Mutational analysis of a minibinder against a Roseivirga STAS/SEC14 domain

The starting design was a 67-residue minibinder modelled with its third strand lying along the N-terminal strand of the target, a STAS/SEC14 domain-containing protein from Roseivirga. All structures and mutational effects described here came from computation, not from experiment.

Starting design: LRDLAREIEREPPGVEVRVRYDEEDGFRVLDLTNRDHPSRTITFRIRRADPRQRDAVRRWVRRFARR

Target: MLLMVGYDDELNHVFGKIEGALTKDIASSYLSKVAEIAQENKCRKVITDLREAELFANQKEIEILSKELKGIGIEFGLKRAVLISKNINDYKVWENYNFRNGFKDIRLFSDEGVALEWMKL

Computed backbone of the complex, before any changes:
Amino acid sequence: MLLMVGYDDELNHVFGKIEGALTKDIASSYLSKVAEIAQENKCRKVITDLREAELFANQKEIEILSKELKGIGIEFGLKRAVLISKNINDYKVWENYNFRNGFKDIRLFSDEGVALEWMKL
Amino acid sequence: LRDLAREIEREPPGVEVRVRYDEEDGFRVLDLTNRDHPSRTITFRIRRADPRQRDAVRRWVRRFARR
Repeated sequence: MLLMVGYDDELNHVFGKIEGALTKDIASSYLSKVAEIAQENKCRKVITDLREAELFANQKEIEILSKELKGIGIEFGLKRAVLISKNINDYKVWENYNFRNGFKDIRLFSDEGVALEWMKL
Repeated sequence: LRDLAREIEREPPGVEVRVRYDEEDGFRVLDLTNRDHPSRTITFRIRRADPRQRDAVRRWVRRFARR
């Protein structure tokens, strides 16, 4: 299990990666660290790489996590690009729950370059 | 994990490494800071430092290294 979070001062974004079993608790812990680093650097952009994560959260857990985002410290306007390669439907459920809870600036990508261009907009 | 930290600091990229243990979640933690760009940071949280995870850390350190 590898959980990585950092800040790139040249691109002005938080970046992160999860390798291994992505449970609700791991996702919650990751998002808390993202929120902390984003706040510390006054950063409103995050890119998260889940292409090597093994998703272990079901749809109920995904829904619960989406309702916890504000309490974790995720701002409504935080721009979040998420890189995926599998479990597309489950991540779309995550995106939809984020939208329902007012977190509309989240998008899924398979191509890192496309995600980076989207973050510039 | 301290041997990986010493390996990283031995490379001449201007990176400082701190090793700690998070007792609440059981992760070994590596905090990396670029000495020339103190706001540039990366944190690795690892339960086991197996060869694949050591290689992943090395790849990210090279990207993180001094510019």

Binder residues T41, T43 and R45 formed backbone hydrogen bonds with target Y7, V5 and L3, respectively. Between and beyond them, I42, F44 and I46, together with Q53 and W60 of the binder's second helix, covered a largely nonpolar target surface that included L2, M4 and F15. Binder F27 rested on target M1 and I26, while binder R40 and R67 formed salt bridges with the target loop carrying D9 and E10. Each new design was made from, and compared with, the best one so far, termed the working design.

In the presence of T43Q, F44D and R45H, all in the binder's third strand, predicted binding was diminished. The original residues had paired with target V5 and L3 and covered L2 and M4, whereas the variant could not be placed with confidence. An aspartate facing nonpolar side chains was a plausible liability, although the three effects could not be separated.

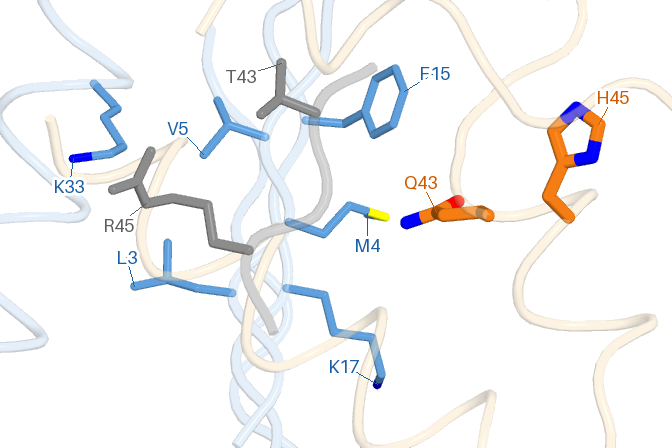
T43Q and R45H, laid onto the earlier pose near target L3, V5 and K33, with old side chains in gray, new ones in orange and target residues in blue. Dashes in these pictures mark polar contacts in a single prediction; a bond that most other predictions lack is treated as absent in the text.

The A56H variant showed a loss of predicted affinity. This alanine in the second helix had only grazed target L2 and E19, and with histidine no reliable pose emerged. The space there may have been too tight for a ring.

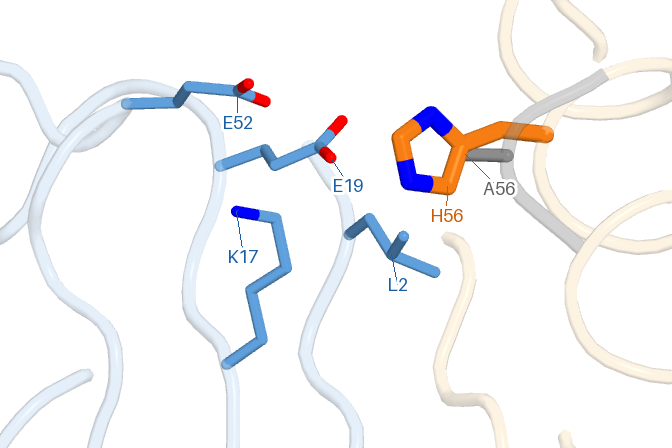
A56H with target L2, K17, E19 and E52.

With S39K, the binder was predicted to hold the target more avidly, and this became the working design. The serine, in the loop before the third strand, had scarcely reached target Y7, D9 and N41, whereas lysine lay against D9. Its length and positive charge probably suited this acidic loop, although no salt bridge was evident.

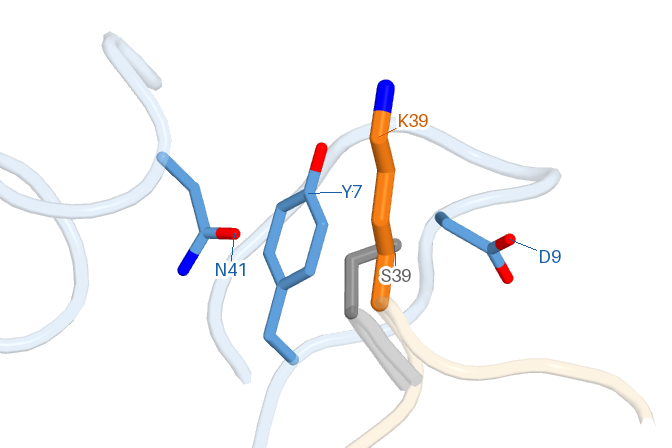
S39K with target Y7, D9 and N41.

Given F44V, weaker binding was expected. The phenylalanine had covered target L2 and M4 from the middle of the paired strand, and the variant had no dependable pose. Valine is nonpolar and well suited to strands, so the missing bulk was the likely cause.

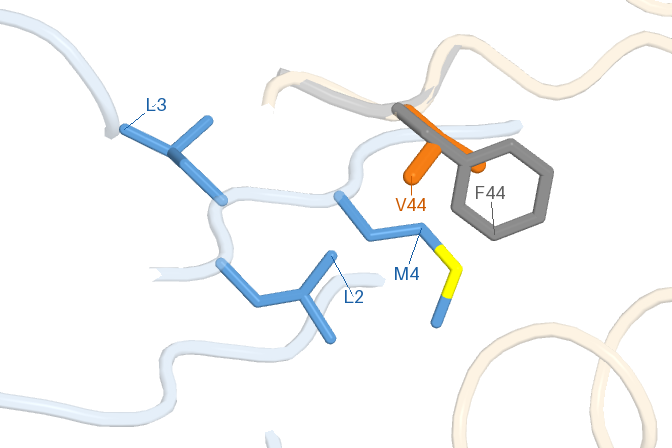
F44V with target L2, L3 and M4.

Predicted binding appeared essentially unaffected by V57I, which was not retained. The larger side chain in the second helix settled against target L2, which valine had only brushed. However, binder I46 lost its packing on L2 and Q53 its packing on target M1, so the gain may have been offset.

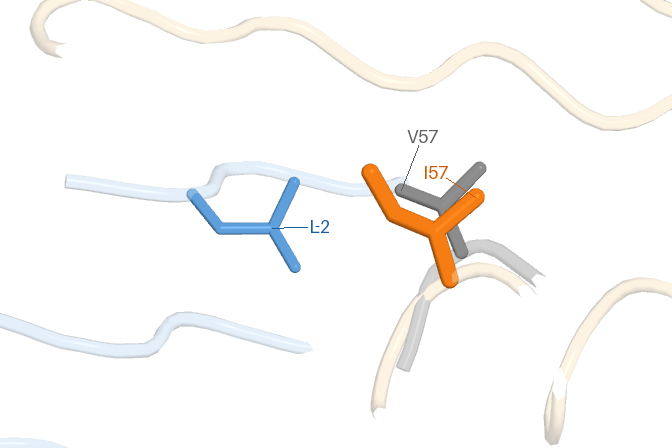
V57I with target L2.

The combination of T43I, F44G and W60T produced a large loss of predicted affinity. Binder T43 had paired with target V5, while F44 and W60 had covered L2, M4 and F15. No convincing pose remained, plausibly because two aromatic rings had left the same nonpolar patch, although neither could be blamed individually.

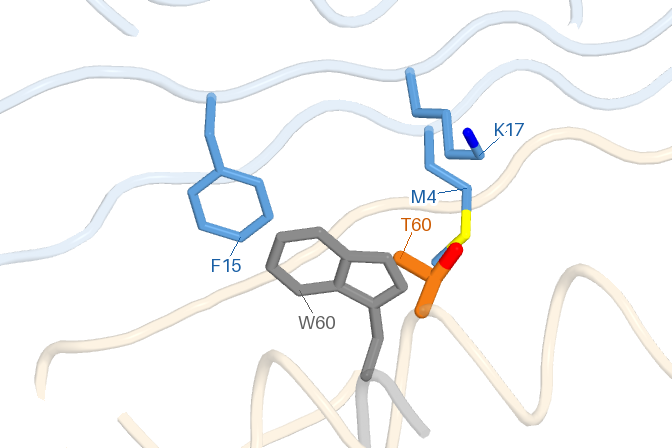
W60T with target M4, F15 and K17.

With R45I, R47L and R52G, the binder was likely to bind much less avidly in the model. Binder R45 and R47 had paired with target L3 and M1 and packed against them, while R52 had no steady contact. The variant could not be positioned reliably. Shorter strand side chains or a helix loosened by glycine could each have contributed.

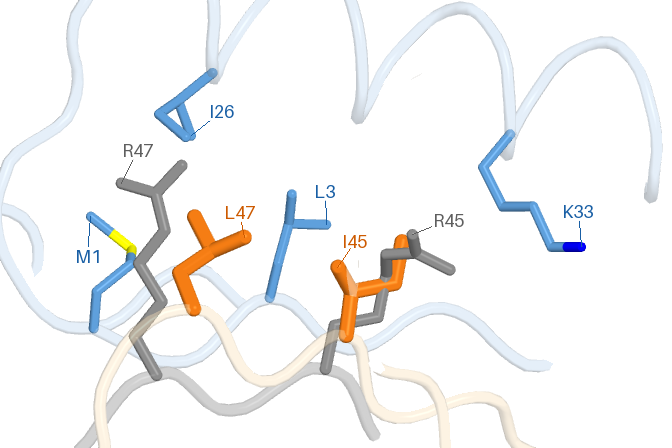
R45I and R47L with target M1, L3, I26 and K33.

Given I42L, the model anticipated improved binding, and the mutation was carried forward. Leucine kept this strand position's contacts with target M4 and F15 but gave up G6. Binder T41 and Q53 gained hydrogen bonds to the backbone of target Y7 and M1, respectively, although Q53 stopped packing on M1. Moving the side-chain branch away from the backbone may have let the strands fit together better.

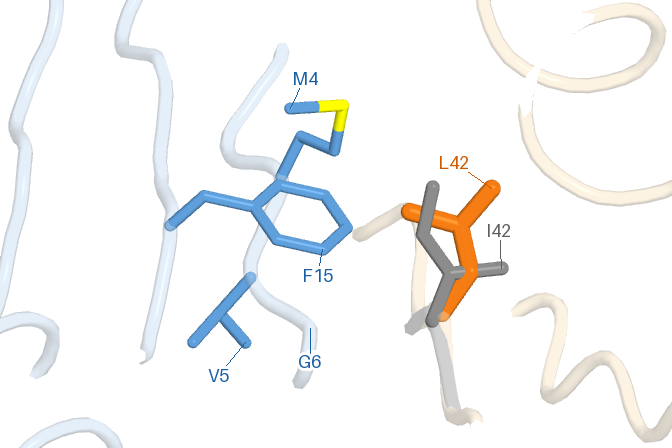
I42L with target M4, V5, G6 and F15.

In the presence of R45K, binding was predicted to weaken. Lysine preserved the pairing and packing with target L3, but hydrogen-bonded to target S29 instead of lying against K33. Binder R47 also lost its backbone bond to target M1, and binder R20 came near the like-charged K33. The new polar contact apparently did not compensate.

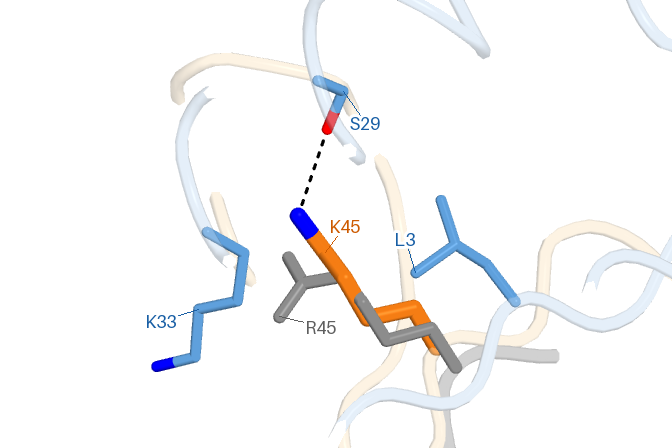
R45K with target L3, S29 and K33.

For R63A, predicted affinity fell. This arginine in the second helix had made only marginal contact with target E112, and alanine made no steady contact. A weak electrostatic attraction may have been lost, but the contacts offered little explanation.

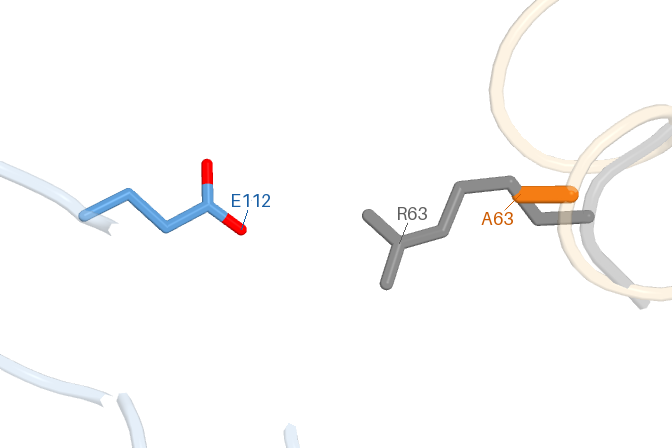
R63A with target E112.

With I8L, R45M and V57I together, modelled binding became more avid, and all three entered the working design. Methionine kept the pairing with target L3 and the packing on L3 and K33, without placing a positive charge beside that lysine. Binder I57 reached target L2, while position 8 in the first helix remained out of contact. Binder T43 also gained packing on K33 and F27 exchanged target M1 for S29, although binder R20 lay near K33. Relief of repulsion at position 45 was an attractive explanation, since V57I alone had been neutral, but R45M was not tested by itself.

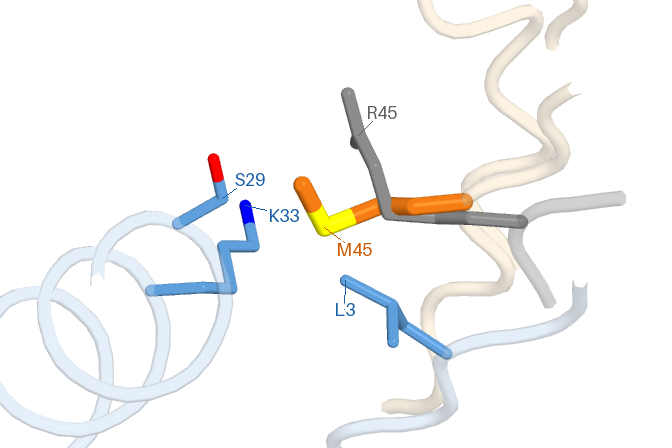
R45M with target L3, S29 and K33.

Given L42K, binding was expected to be greatly diminished. Leucine had nestled against target M4 and F15, and lysine yielded no credible pose. The cost of burying a charge against these nonpolar residues was the probable reason.

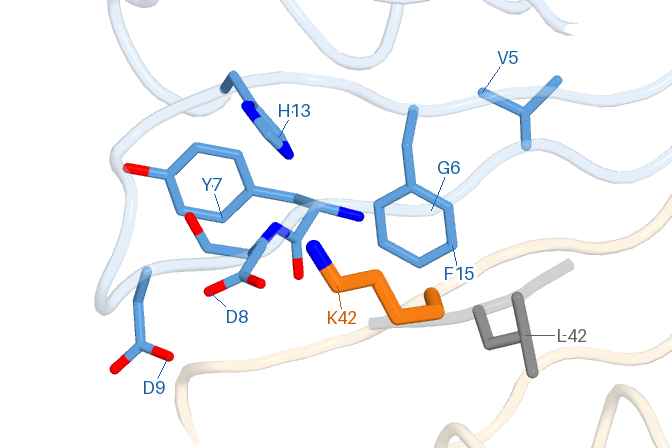
L42K, laid onto the earlier pose near target V5, G6, Y7 and F15.

In the presence of V19A, computed binding appeared about the same, and the working design stood. Neither residue at this position in the binder's first strand made steady contact with the target, consistent with the lack of effect.

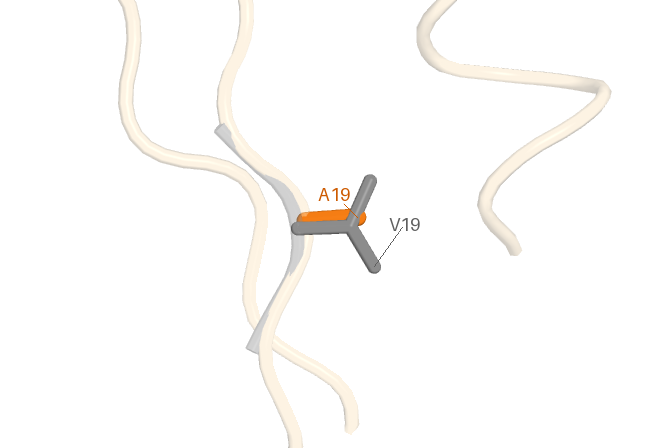
V19A, with no target residue close enough to be drawn.

The variant carrying R40H, F44V and W60N suffered a large loss of predicted affinity. Whereas R40 had by then only skirted the acidic loop, histidine touched target D8 and bonded to the backbone of D9, and binder R67 formed a salt bridge with D8. Valine still contacted target L2 and M4, but asparagine retained only M4 of the tryptophan's partners, leaving F15 and K17. Binder L42 and I46 also lost M4 and L2, respectively. Thinner nonpolar packing seemed to outweigh the polar gains.

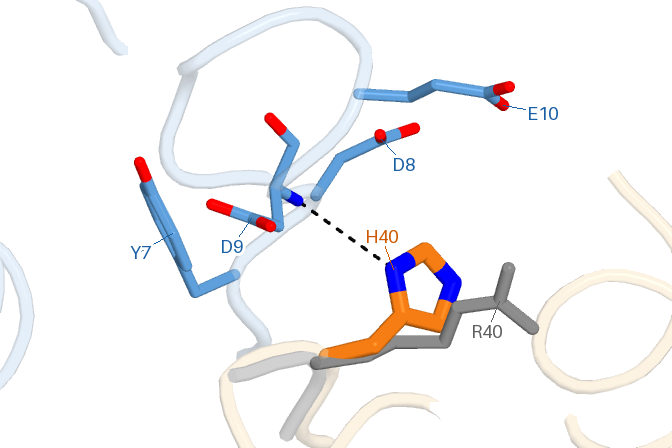
R40H with target Y7, D8, D9 and E10.

With F44Y, the binder was predicted to bind far less avidly. Tyrosine covered target L2 and M4 as phenylalanine had, but binder Q53 lost its hydrogen bond to the target M1 backbone, while binder D25 gained one to target S29. These shifts hardly explained so large an effect. The added hydroxyl may have been poorly accommodated in a snug, nonpolar site.

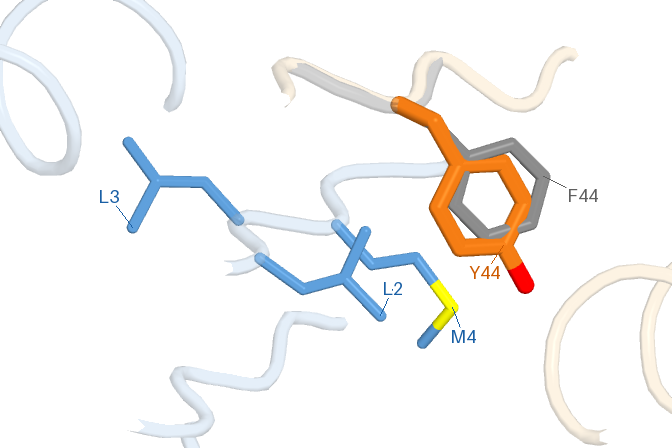
F44Y with target L2, L3 and M4.

Given M45I, the model pointed to much poorer binding. Isoleucine maintained the pairing and packing with target L3 but no longer reached K33. Binder T43 also lost K33, and F27 lost target L3 and S29. Since lysine at this position had likewise lost contact with K33, lying along that side chain seemed to matter, and a short, branched residue was ill suited to it.

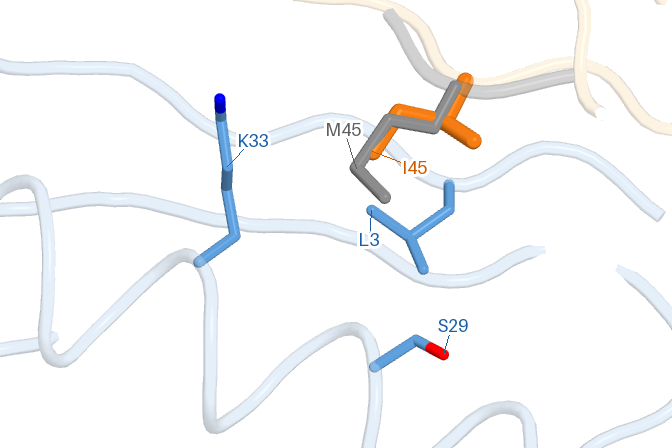
M45I with target L3, S29 and K33.

In the presence of D31E, predicted binding declined. Both acids at this position in the binder's second strand made only glancing contact with target K33, so the contacts did not account for the difference.

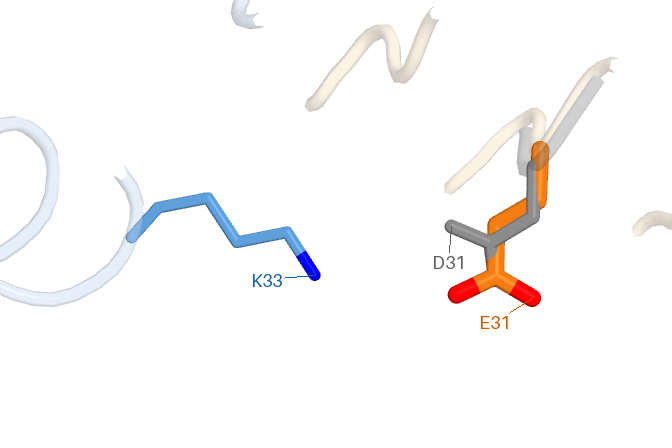
D31E with target K33.

Combining R20H, R40T and T41I brought a large drop in predicted affinity. Histidine removed the like charge near target K33, and threonine hydrogen-bonded to target D9, which R40 had barely reached. Isoleucine kept the backbone bond to target Y7 and added packing on Y7 and I37. Binder R67 gained a salt bridge with target D8, and only the packing of binder R47 on target M1 was lost. These mostly favorable-looking changes left the result unexplained, and no single mutation could be held responsible.

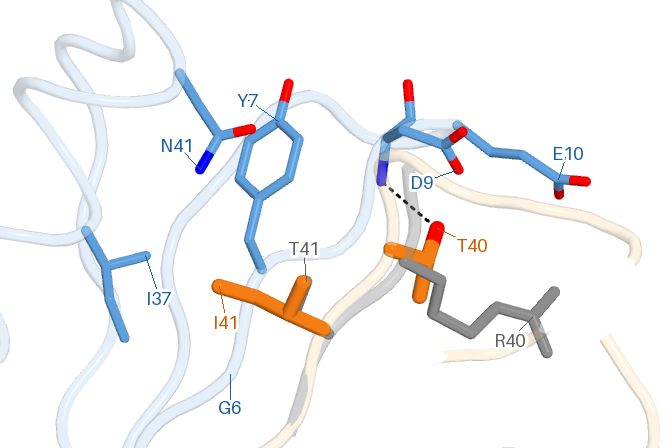
T41I and R40T with target Y7, D9, E10 and I37.

The best design overall therefore carried I8L, S39K, I42L, R45M and V57I. Its predicted binding was far better than that of the starting design, and its interface was modelled with confidence.

Final design: LRDLARELEREPPGVEVRVRYDEEDGFRVLDLTNRDHPKRTLTFMIRRADPRQRDAIRRWVRRFARR

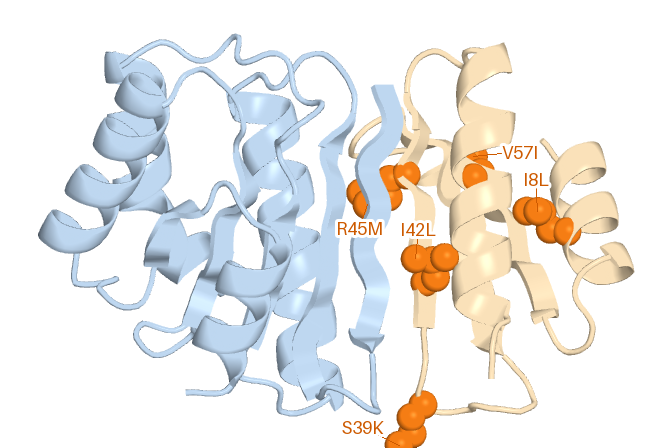
The final complex, with the target in pale blue, the binder in pale orange and the side chains that differ from the start as orange spheres.

Taken together, the predictions favored a binder that paired with the target's N-terminal strand, through backbone bonds from positions 41, 43, 45 and 47 to target Y7, V5, L3 and M1. On one face, target L2, M4 and F15 called for closely fitted nonpolar side chains, with leucine at binder position 42 and phenylalanine at 44. These were supported by binder I46, I57 and W60, although the tryptophan was only ever replaced alongside other residues. On the other face, the preferred design had a long, flexible, uncharged methionine at 45 spanning target L3 and K33, with binder F27 packed nearby. At the edges, it placed lysine at 39 beside target D9, and binder R47 formed a salt bridge with target D25.

The predictions disfavored a charge at binder position 42, a smaller or hydroxylated residue at 44, isoleucine or lysine at 45, and histidine at 56. They also favored keeping binder D31 and R63 despite their faint contacts. Extra polar contacts at the rim did not rescue designs that had given up packing along the paired strands.